# Side chains at the interface of a minibinder and ScpB

The target is segregation and condensation protein B (ScpB) from Clostridium tetani. Its site is largely helical, with some strand and loop residues.

Target sequence: MKQMNYIINEENELRFFSIIESLLFASGEPLGLKDISEIIELNTLDTKEILQKMIREYEIEKRGIKLIEIEKKYQLVTKEENSCFIEQLLKTNSSQSLSQAALETLSIVAYKQPVTRVDVDEIRGVKSDRALQTLLQKSLIKETGRLDVPGRPILYSTTEEFLKHFGLESIKELPSLEELLEEFQEEDL

The binder has 80 residues, forming two helices joined by a loop.

Starting sequence: MSREERIRELADLAARVRREAADFREEAKEAYRRLIEEGRAPGYYDPGANYSKRRRAFRKYERATLLRVALLMELLEEMR

Computed backbone of the complex, before any changes:
């Protein structure tokens, strides 16, 4: 059973601001009007009015975050004027993308791991020494052993940091050639 | 399709994809440069901001490079 209507006054309004801000912060994802309304036990009309006031208040204040509404969902986001500082904080080395050589080498290790440098060189048709060193320095690959043949060359595999870089939960989520070709032929590679 | 024709088509596609990946990488660099130069822009920018453009261009670069590697692996198999 829903609670009875609340009388909205200045103190209650500030309390609802606090509650809603906490919900949006803790959620980390967009919340719908109806979901917010049910949690705070307020009708959707009054809840929307409070949310609209919150949007205006965040725009007026000299703060680093704002409240946005997209498709009837609400989310706290950083202000775009601060995007370059956010990128510096989250600087994951992605401010300087991997070179094509390094990214090609990483892809080969991901698909064929465990692999030797010679295996990588054969596929790429060029020496990959520097690319492998760069990927080791960035912790995107690791040495996982040595091949049991004369010379005992080093074997390389990907790391958990590689999965993070590509947004994968496991190596099994790598796309197939057919999936990649379909994406490329659709012009929105 | 003959084996030789498939090899030629794979090689041509891999070369084209390599060039397109390079273009996406330069697009991402330009978006990053603009993000830095426009860091004091007034008001709110959301969606389509240079940050979003940079991330989109990086995703395209990464996917194109992965496609090229897959094409090179297929090409190597056809040549054996």
């Amino acid at each position: 059973m829903k609670q009875m209507n609340y009388i909205i006054n200045e103190e209650n309004e500030l309390r609802f601001f606090s509650i809603i801000e906490s919900l949006l912060f803790a959620s980390g994802e967009p919340l719908g009007l109806k979901d917010i309304s049910e949690i705070i036990e307020l009708n959707t009309l009054d809840t929307k009015e409070i949310l609209q006031k919150m949007i205006r208040e965040y725009e007026i204040e000299k703060r680093g975050i704002k409240l946005i509404e997209i498709e009837k969902k609400y989310q706290l986001v950083t202000k775009e004027e601060n995007s370059c500082f956010i990128e510096q904080l989250l600087k994951t080395n992605s401010s300087q993308s991997l070179s094509q050589a390094a990214l090609e080498t990483l892809s080969i290790v991901a698909y064929k791991q465990p692999v030797t440098r010679v295996d990588v060189d054969e596929i790429r048709g060029v020496k990959s020494d520097r690319a492998l060193q760069t990927l080791l320095q960035k912790s995107l690959i690791k040495e996982t052993g040595r091949l049991d043949v004369p010379g005992r060359p080093i074997l390389y595999s990907t790391t958990e940091e590689f999965l993070k870089h590509f947004g994968l939960e496991s190596i099994k989520e790598l796309p197939s050639l057919e999936e990649l070709l379909e994406e490329f032929q659709e012009e929105d590679l | 399709m003959s084996r030789e024709e498939r090899i030629r088509e794979l090689a041509d596609l891999a070369a084209r994809v390599r060039r397109e990946a390079a273009d996406f990488r330069e697009e991402a660099k330009e978006a990053y440069r603009r993000l830095i130069e426009e860091g004091r822009a007034p008001g709110y920018y959301d969606p389509g901001a240079n940050y979003s453009k940079r991330r989109r261009a990086f995703r395209k670069y990464e996917r194109a490079t992965l496609l090229r590697v897959a094409l090179l692996m297929e090409l190597l198999e056809e040549m054996r």

All structures and binding effects here are computed, and none has been measured. Each step modifies the incumbent, the best design so far, and its substitutions carry forward only if it ranks better. Target residues are labelled as such; all others are the binder's.

## The binder's helices and connecting loop

Step 1 makes A21N/Y32S in the first helix, and predicted binding is reduced. Position 21 grazes target Q100 either way, while S32 adds only a faint touch on target S94. The binder shifts and loses hydrogen bonds to target L98, S99 and Q100, which may explain the decline.

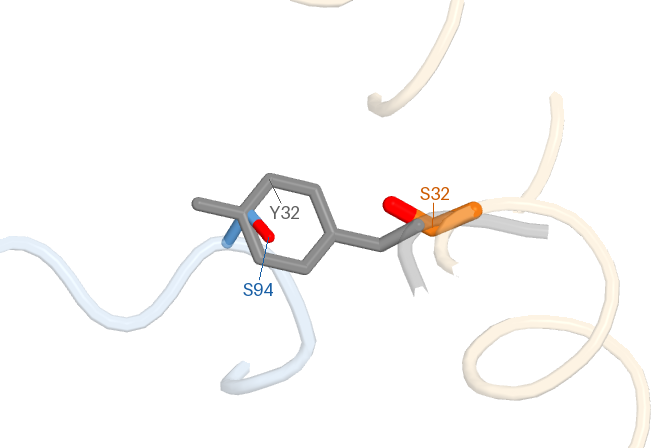
Y32S beside target S94, with the old side chain gray, the new one orange and target residues blue. Dashes in these pictures mark polar contacts in a single prediction; the discussion ignores those that don't recur across predictions.

Step 2, L66F in the second helix, ranks about the same. Like leucine, phenylalanine rests against target S107, Y111 and L180, but it trades target P175 for target F166 and L174. This patch apparently accepts a larger hydrophobic group without rewarding it.

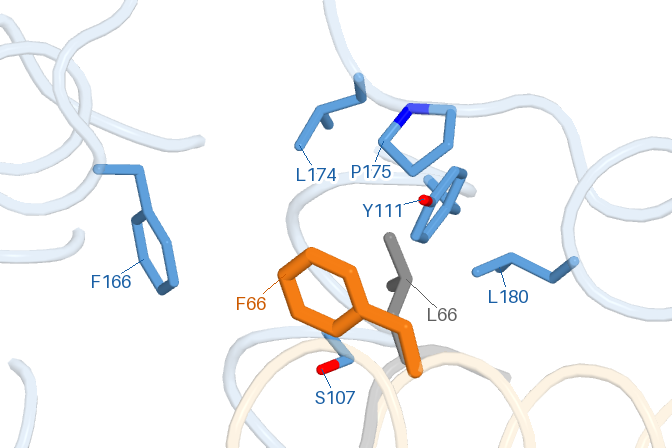
L66F among target S107, Y111, F166, L174, P175 and L180.

With R25M/Y44S/R80E in step 3, predicted binding is essentially unchanged. M25 loses arginine's hydrogen bond to the backbone of target L98, and terminal E80 puts a like charge near target E122. In the loop, S44 gains hydrogen bonds to the backbone of target T78 and E80, perhaps compensating.

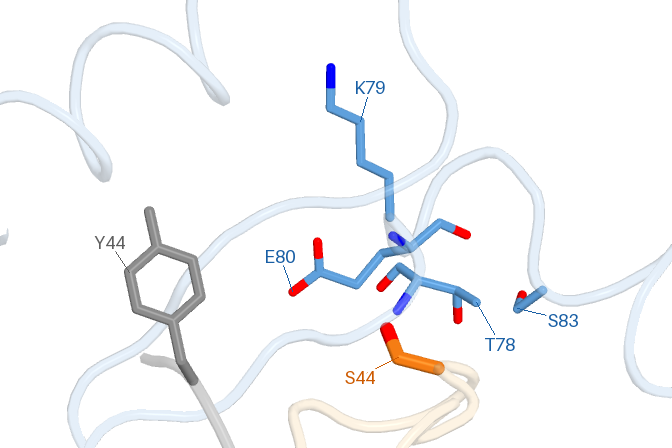
Y44S near target T78, K79, E80 and S83.

Step 4, R18K/R25I/Y61H, gives a far poorer predicted binder. The original residues, spread over both helices, hydrogen-bond to the target's L98–Q100 stretch, with Y61 also lying against target Q100 and L103. The variant cannot be placed reliably, so disruption of this network is only an inference.

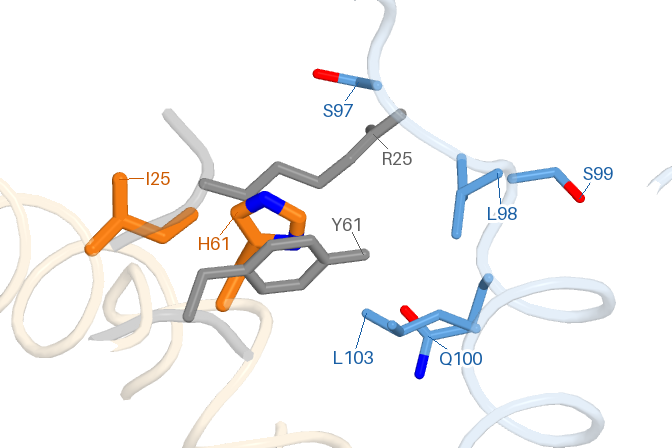
Y61H and R25I with target S97, L98, S99, Q100 and L103.

Step 5 introduces E20F/Y32R/A70Y, and the predicted effect is neutral. Position 20 moves from target F184 to target L189, and R32 hydrogen-bonds to target T92 and S94. Y70 keeps alanine's contact with target L177 and adds target Y111, S176 and L180. Extra contacts evidently need not improve a design.

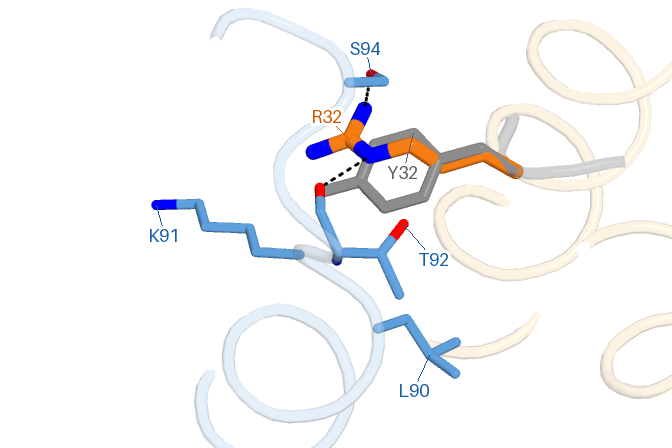
Y32R near target L90, K91, T92 and S94.

After Y44D/L67W/M73V in step 6, the design is far less likely to bind, by the model. In the incumbent, L67 nestles against target L180, L181 and F184, M73 reaches target I108, Y111, K112 and I123, and Y44 is peripheral. No dependable pose emerges, but tryptophan may crowd the first patch while valine falls short of the second.

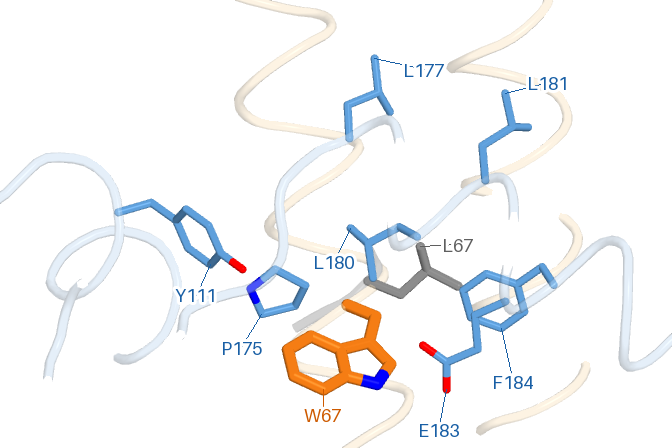
L67W with target residues including L177, L180, L181 and F184.

## The target's stretch from T92 to E104

Step 7 makes R54Y alone in the second helix, and predicted binding is improved. Arginine only brushes target S94, whereas tyrosine hydrogen-bonds to the backbone of target T92 and leans on target N93 as the pose shifts. A rigid ring with a polar tip plausibly suits this stretch better than a flexible, charged chain. This variant replaces the start as the incumbent.

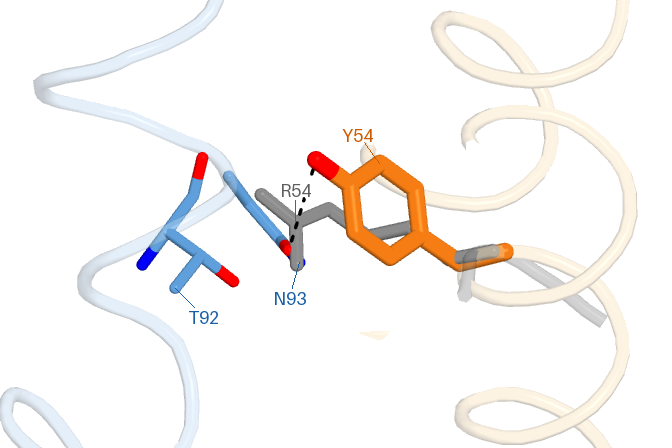
R54Y beside target T92 and N93.

Step 8, R18Y/A41Q in the first helix, ranks level with the new incumbent. Y18 keeps the backbone hydrogen bond with target Q100 and replaces a salt bridge to target E104 with packing against both residues, seemingly an even trade. Position 41 makes no lasting contact either way.

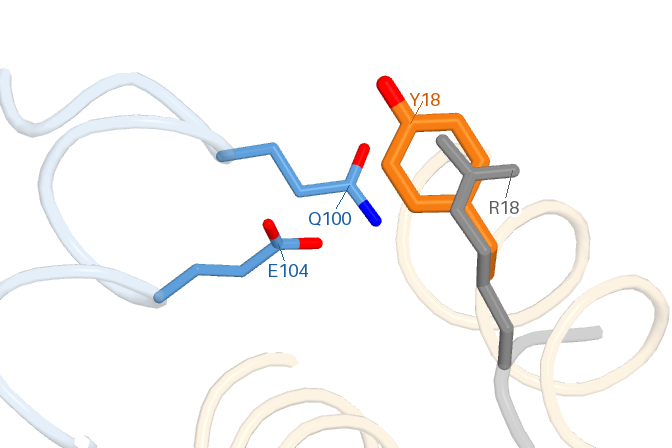
R18Y beside target Q100 and E104.

The predicted effect of step 9, I36V/Y54Q, is negative. V36 loses a marginal contact with target L90. Q54 gives up tyrosine's hold on target T92 and N93, merely skimming target L90 and Q96. Given step 7, losing the tyrosine is the likelier cause.

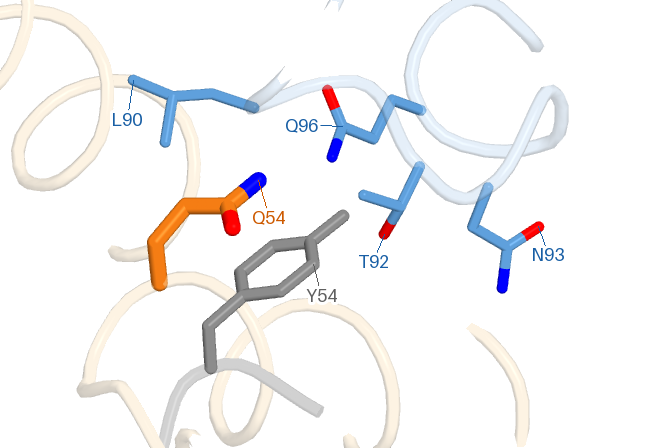
Y54Q with target L90, T92, N93 and Q96.

## Binder position 32 and the surrounding interface

Step 10, R25W/Y32T/Y51V, ranks worse. W25 meets target S97 but lacks the hydrogen bond to target L98. Y32, which in this incumbent covers target N93 and S94, becomes a threonine that scarcely reaches the latter, and V51 loses tyrosine's contact with target L89. Any of these losses could contribute.

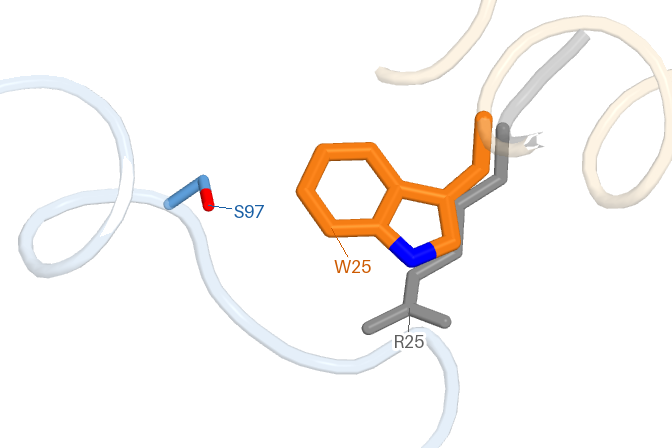
R25W beside target S97.

Y32R/Y44E, in step 11, leaves predicted binding about where it is. R32 exchanges the ring's packing for a salt bridge with target E87, hydrogen bonds to target S83 and S94, and contact with target Q96. Position 44 stays unengaged. A long polar side chain can apparently stand in for Y32.

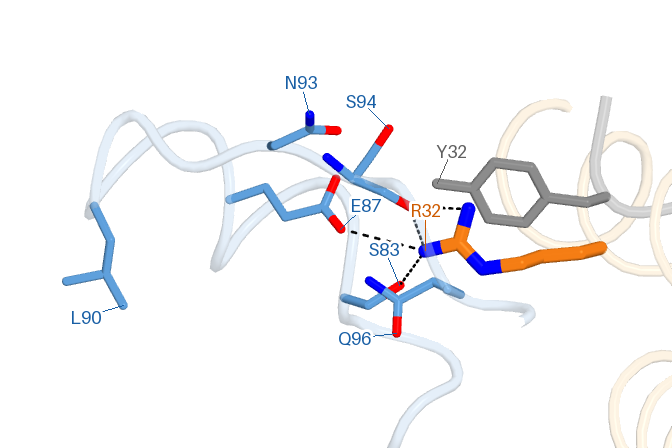
Y32R among target S83, E87, L90, N93, S94 and Q96.

Step 12 makes Y32F/P42T, with no appreciable predicted effect. Lacking the hydroxyl, the ring moves from target N93 and S94 to target L90 and K91. T42, at the end of the first helix, gains only glancing contact with target I68 and V77. The hydroxyl of Y32 thus seems dispensable.

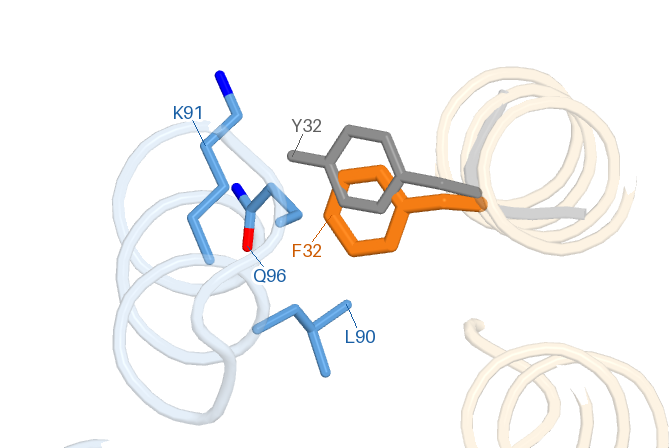
Y32F near target L90, K91 and Q96.

Step 13, Y32T/L66G, yields a poorer predicted binder. T32 keeps target S94 but loses target N93, while glycine forfeits leucine's packing against target S107, Y111, P175 and L180. Glycine also tends to destabilize helices, though it cannot take sole blame, since every variant with a small residue at position 32 ranks worse.

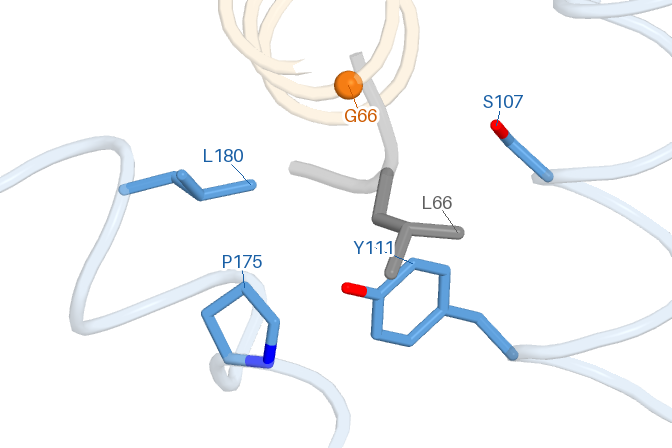
L66G with target S107, Y111, P175 and L180.

## The face of the binder's second helix

With Y44Q/Y61W/A64L in step 14, the design is more likely to bind, by the model, and becomes the incumbent. L64 reaches target F184, where alanine makes no lasting contact. W61 loses tyrosine's hydrogen bonds to the target backbone but lies against target L98, Q100 and L103 and hydrogen-bonds to target Q100. Position 44 remains free. The added hydrophobic contact at 64 is a plausible cause, though it is not tested alone.

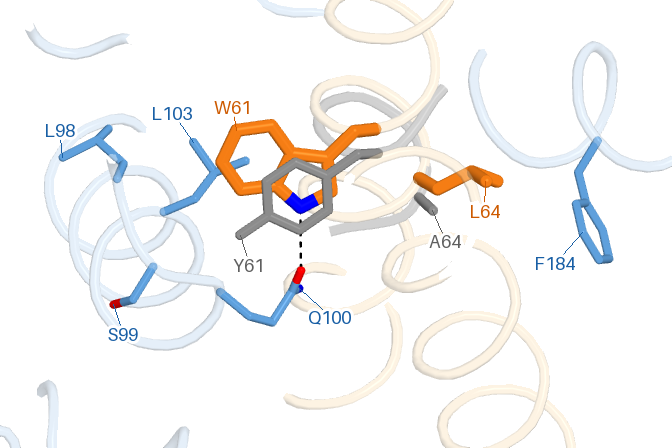
Y61W and A64L with target L98, S99, Q100, L103 and F184.

Step 15, Q44Y/F58Q/W61Y, ranks slightly better and is carried forward. The restored Y61 again hydrogen-bonds to the backbone of target L98, S99 and Q100. Y44 now rests on target V77, and Q58, replacing an unengaged phenylalanine, just brushes target S97. Because L64 stays while its two companions revert, it looks more like the source of the previous gain.

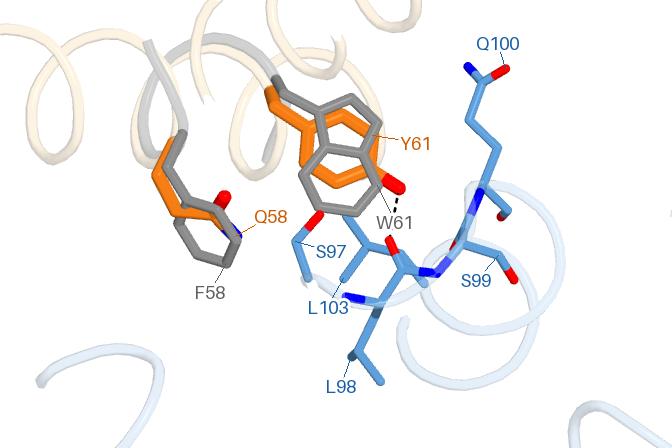
W61Y and F58Q with target S97, L98, S99, Q100 and L103.

Step 16 makes P42T/A70L; the predicted effect is positive, and both are kept. L70 retains alanine's contact with target L177 and adds target Y111, while T42 loosens proline's contact with target E80. Elsewhere, R40 gains a salt bridge with target E87. Leucine may fit better than the bulkier tyrosine of step 5, but neither step isolates position 70.

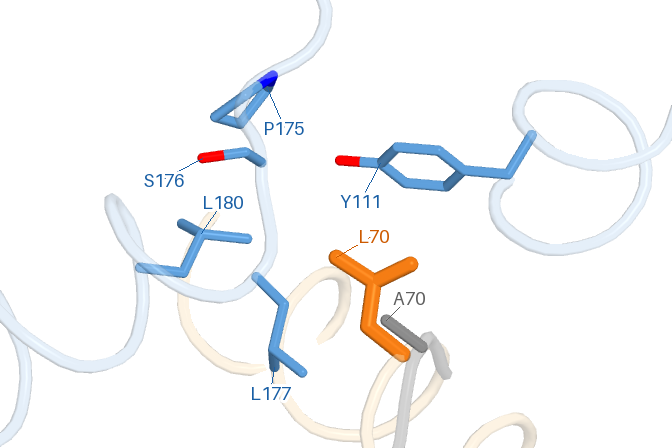
A70L among target Y111, P175, S176, L177 and L180.

## The interface as a whole

The best design is the incumbent after step 16. It carries P42T/R54Y/F58Q/A64L/A70L and is a far better predicted binder than the start, with a confidently modelled interface.

Final sequence: MSREERIRELADLAARVRREAADFREEAKEAYRRLIEEGRATGYYDPGANYSKYRRAQRKYERLTLLRVLLLMELLEEMR

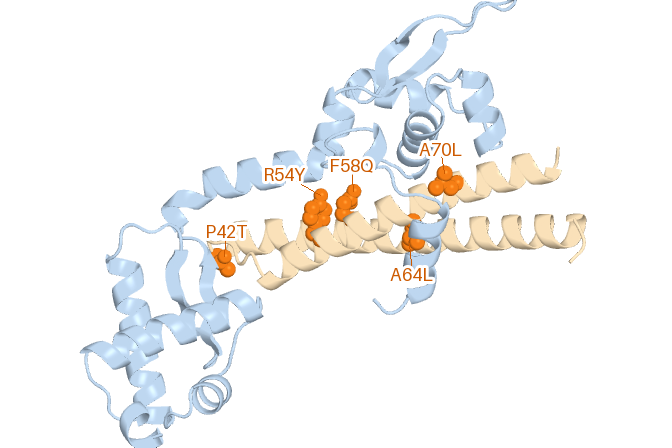
The final complex, with the target pale blue, the binder pale orange and side chains that differ from the start as orange spheres.

The predictions favor a hydrophobic face on the second helix: leucines at 64 and 67 against target F184, leucines at 66 and 70 against target Y111, and a long methionine at 73 reaching target I108 and I123. Phenylalanine is tolerated at 66.

They also favor hydrogen bonds to the target's backbone, from Y54 near target T92 and N93 and from Y61 along target L98–Q100. Y54 is the only gain shown by a lone substitution, and tryptophan appears workable at 61. Position 32 seems to need a large side chain, whether tyrosine, phenylalanine or arginine.

The predictions disfavor serine or threonine at 32, glutamine at 54 and glycine at 66, and most strongly the combinations R18K/R25I/Y61H and Y44D/L67W/M73V. Each warning comes from substitutions made together, so the cost of any single one remains uncertain.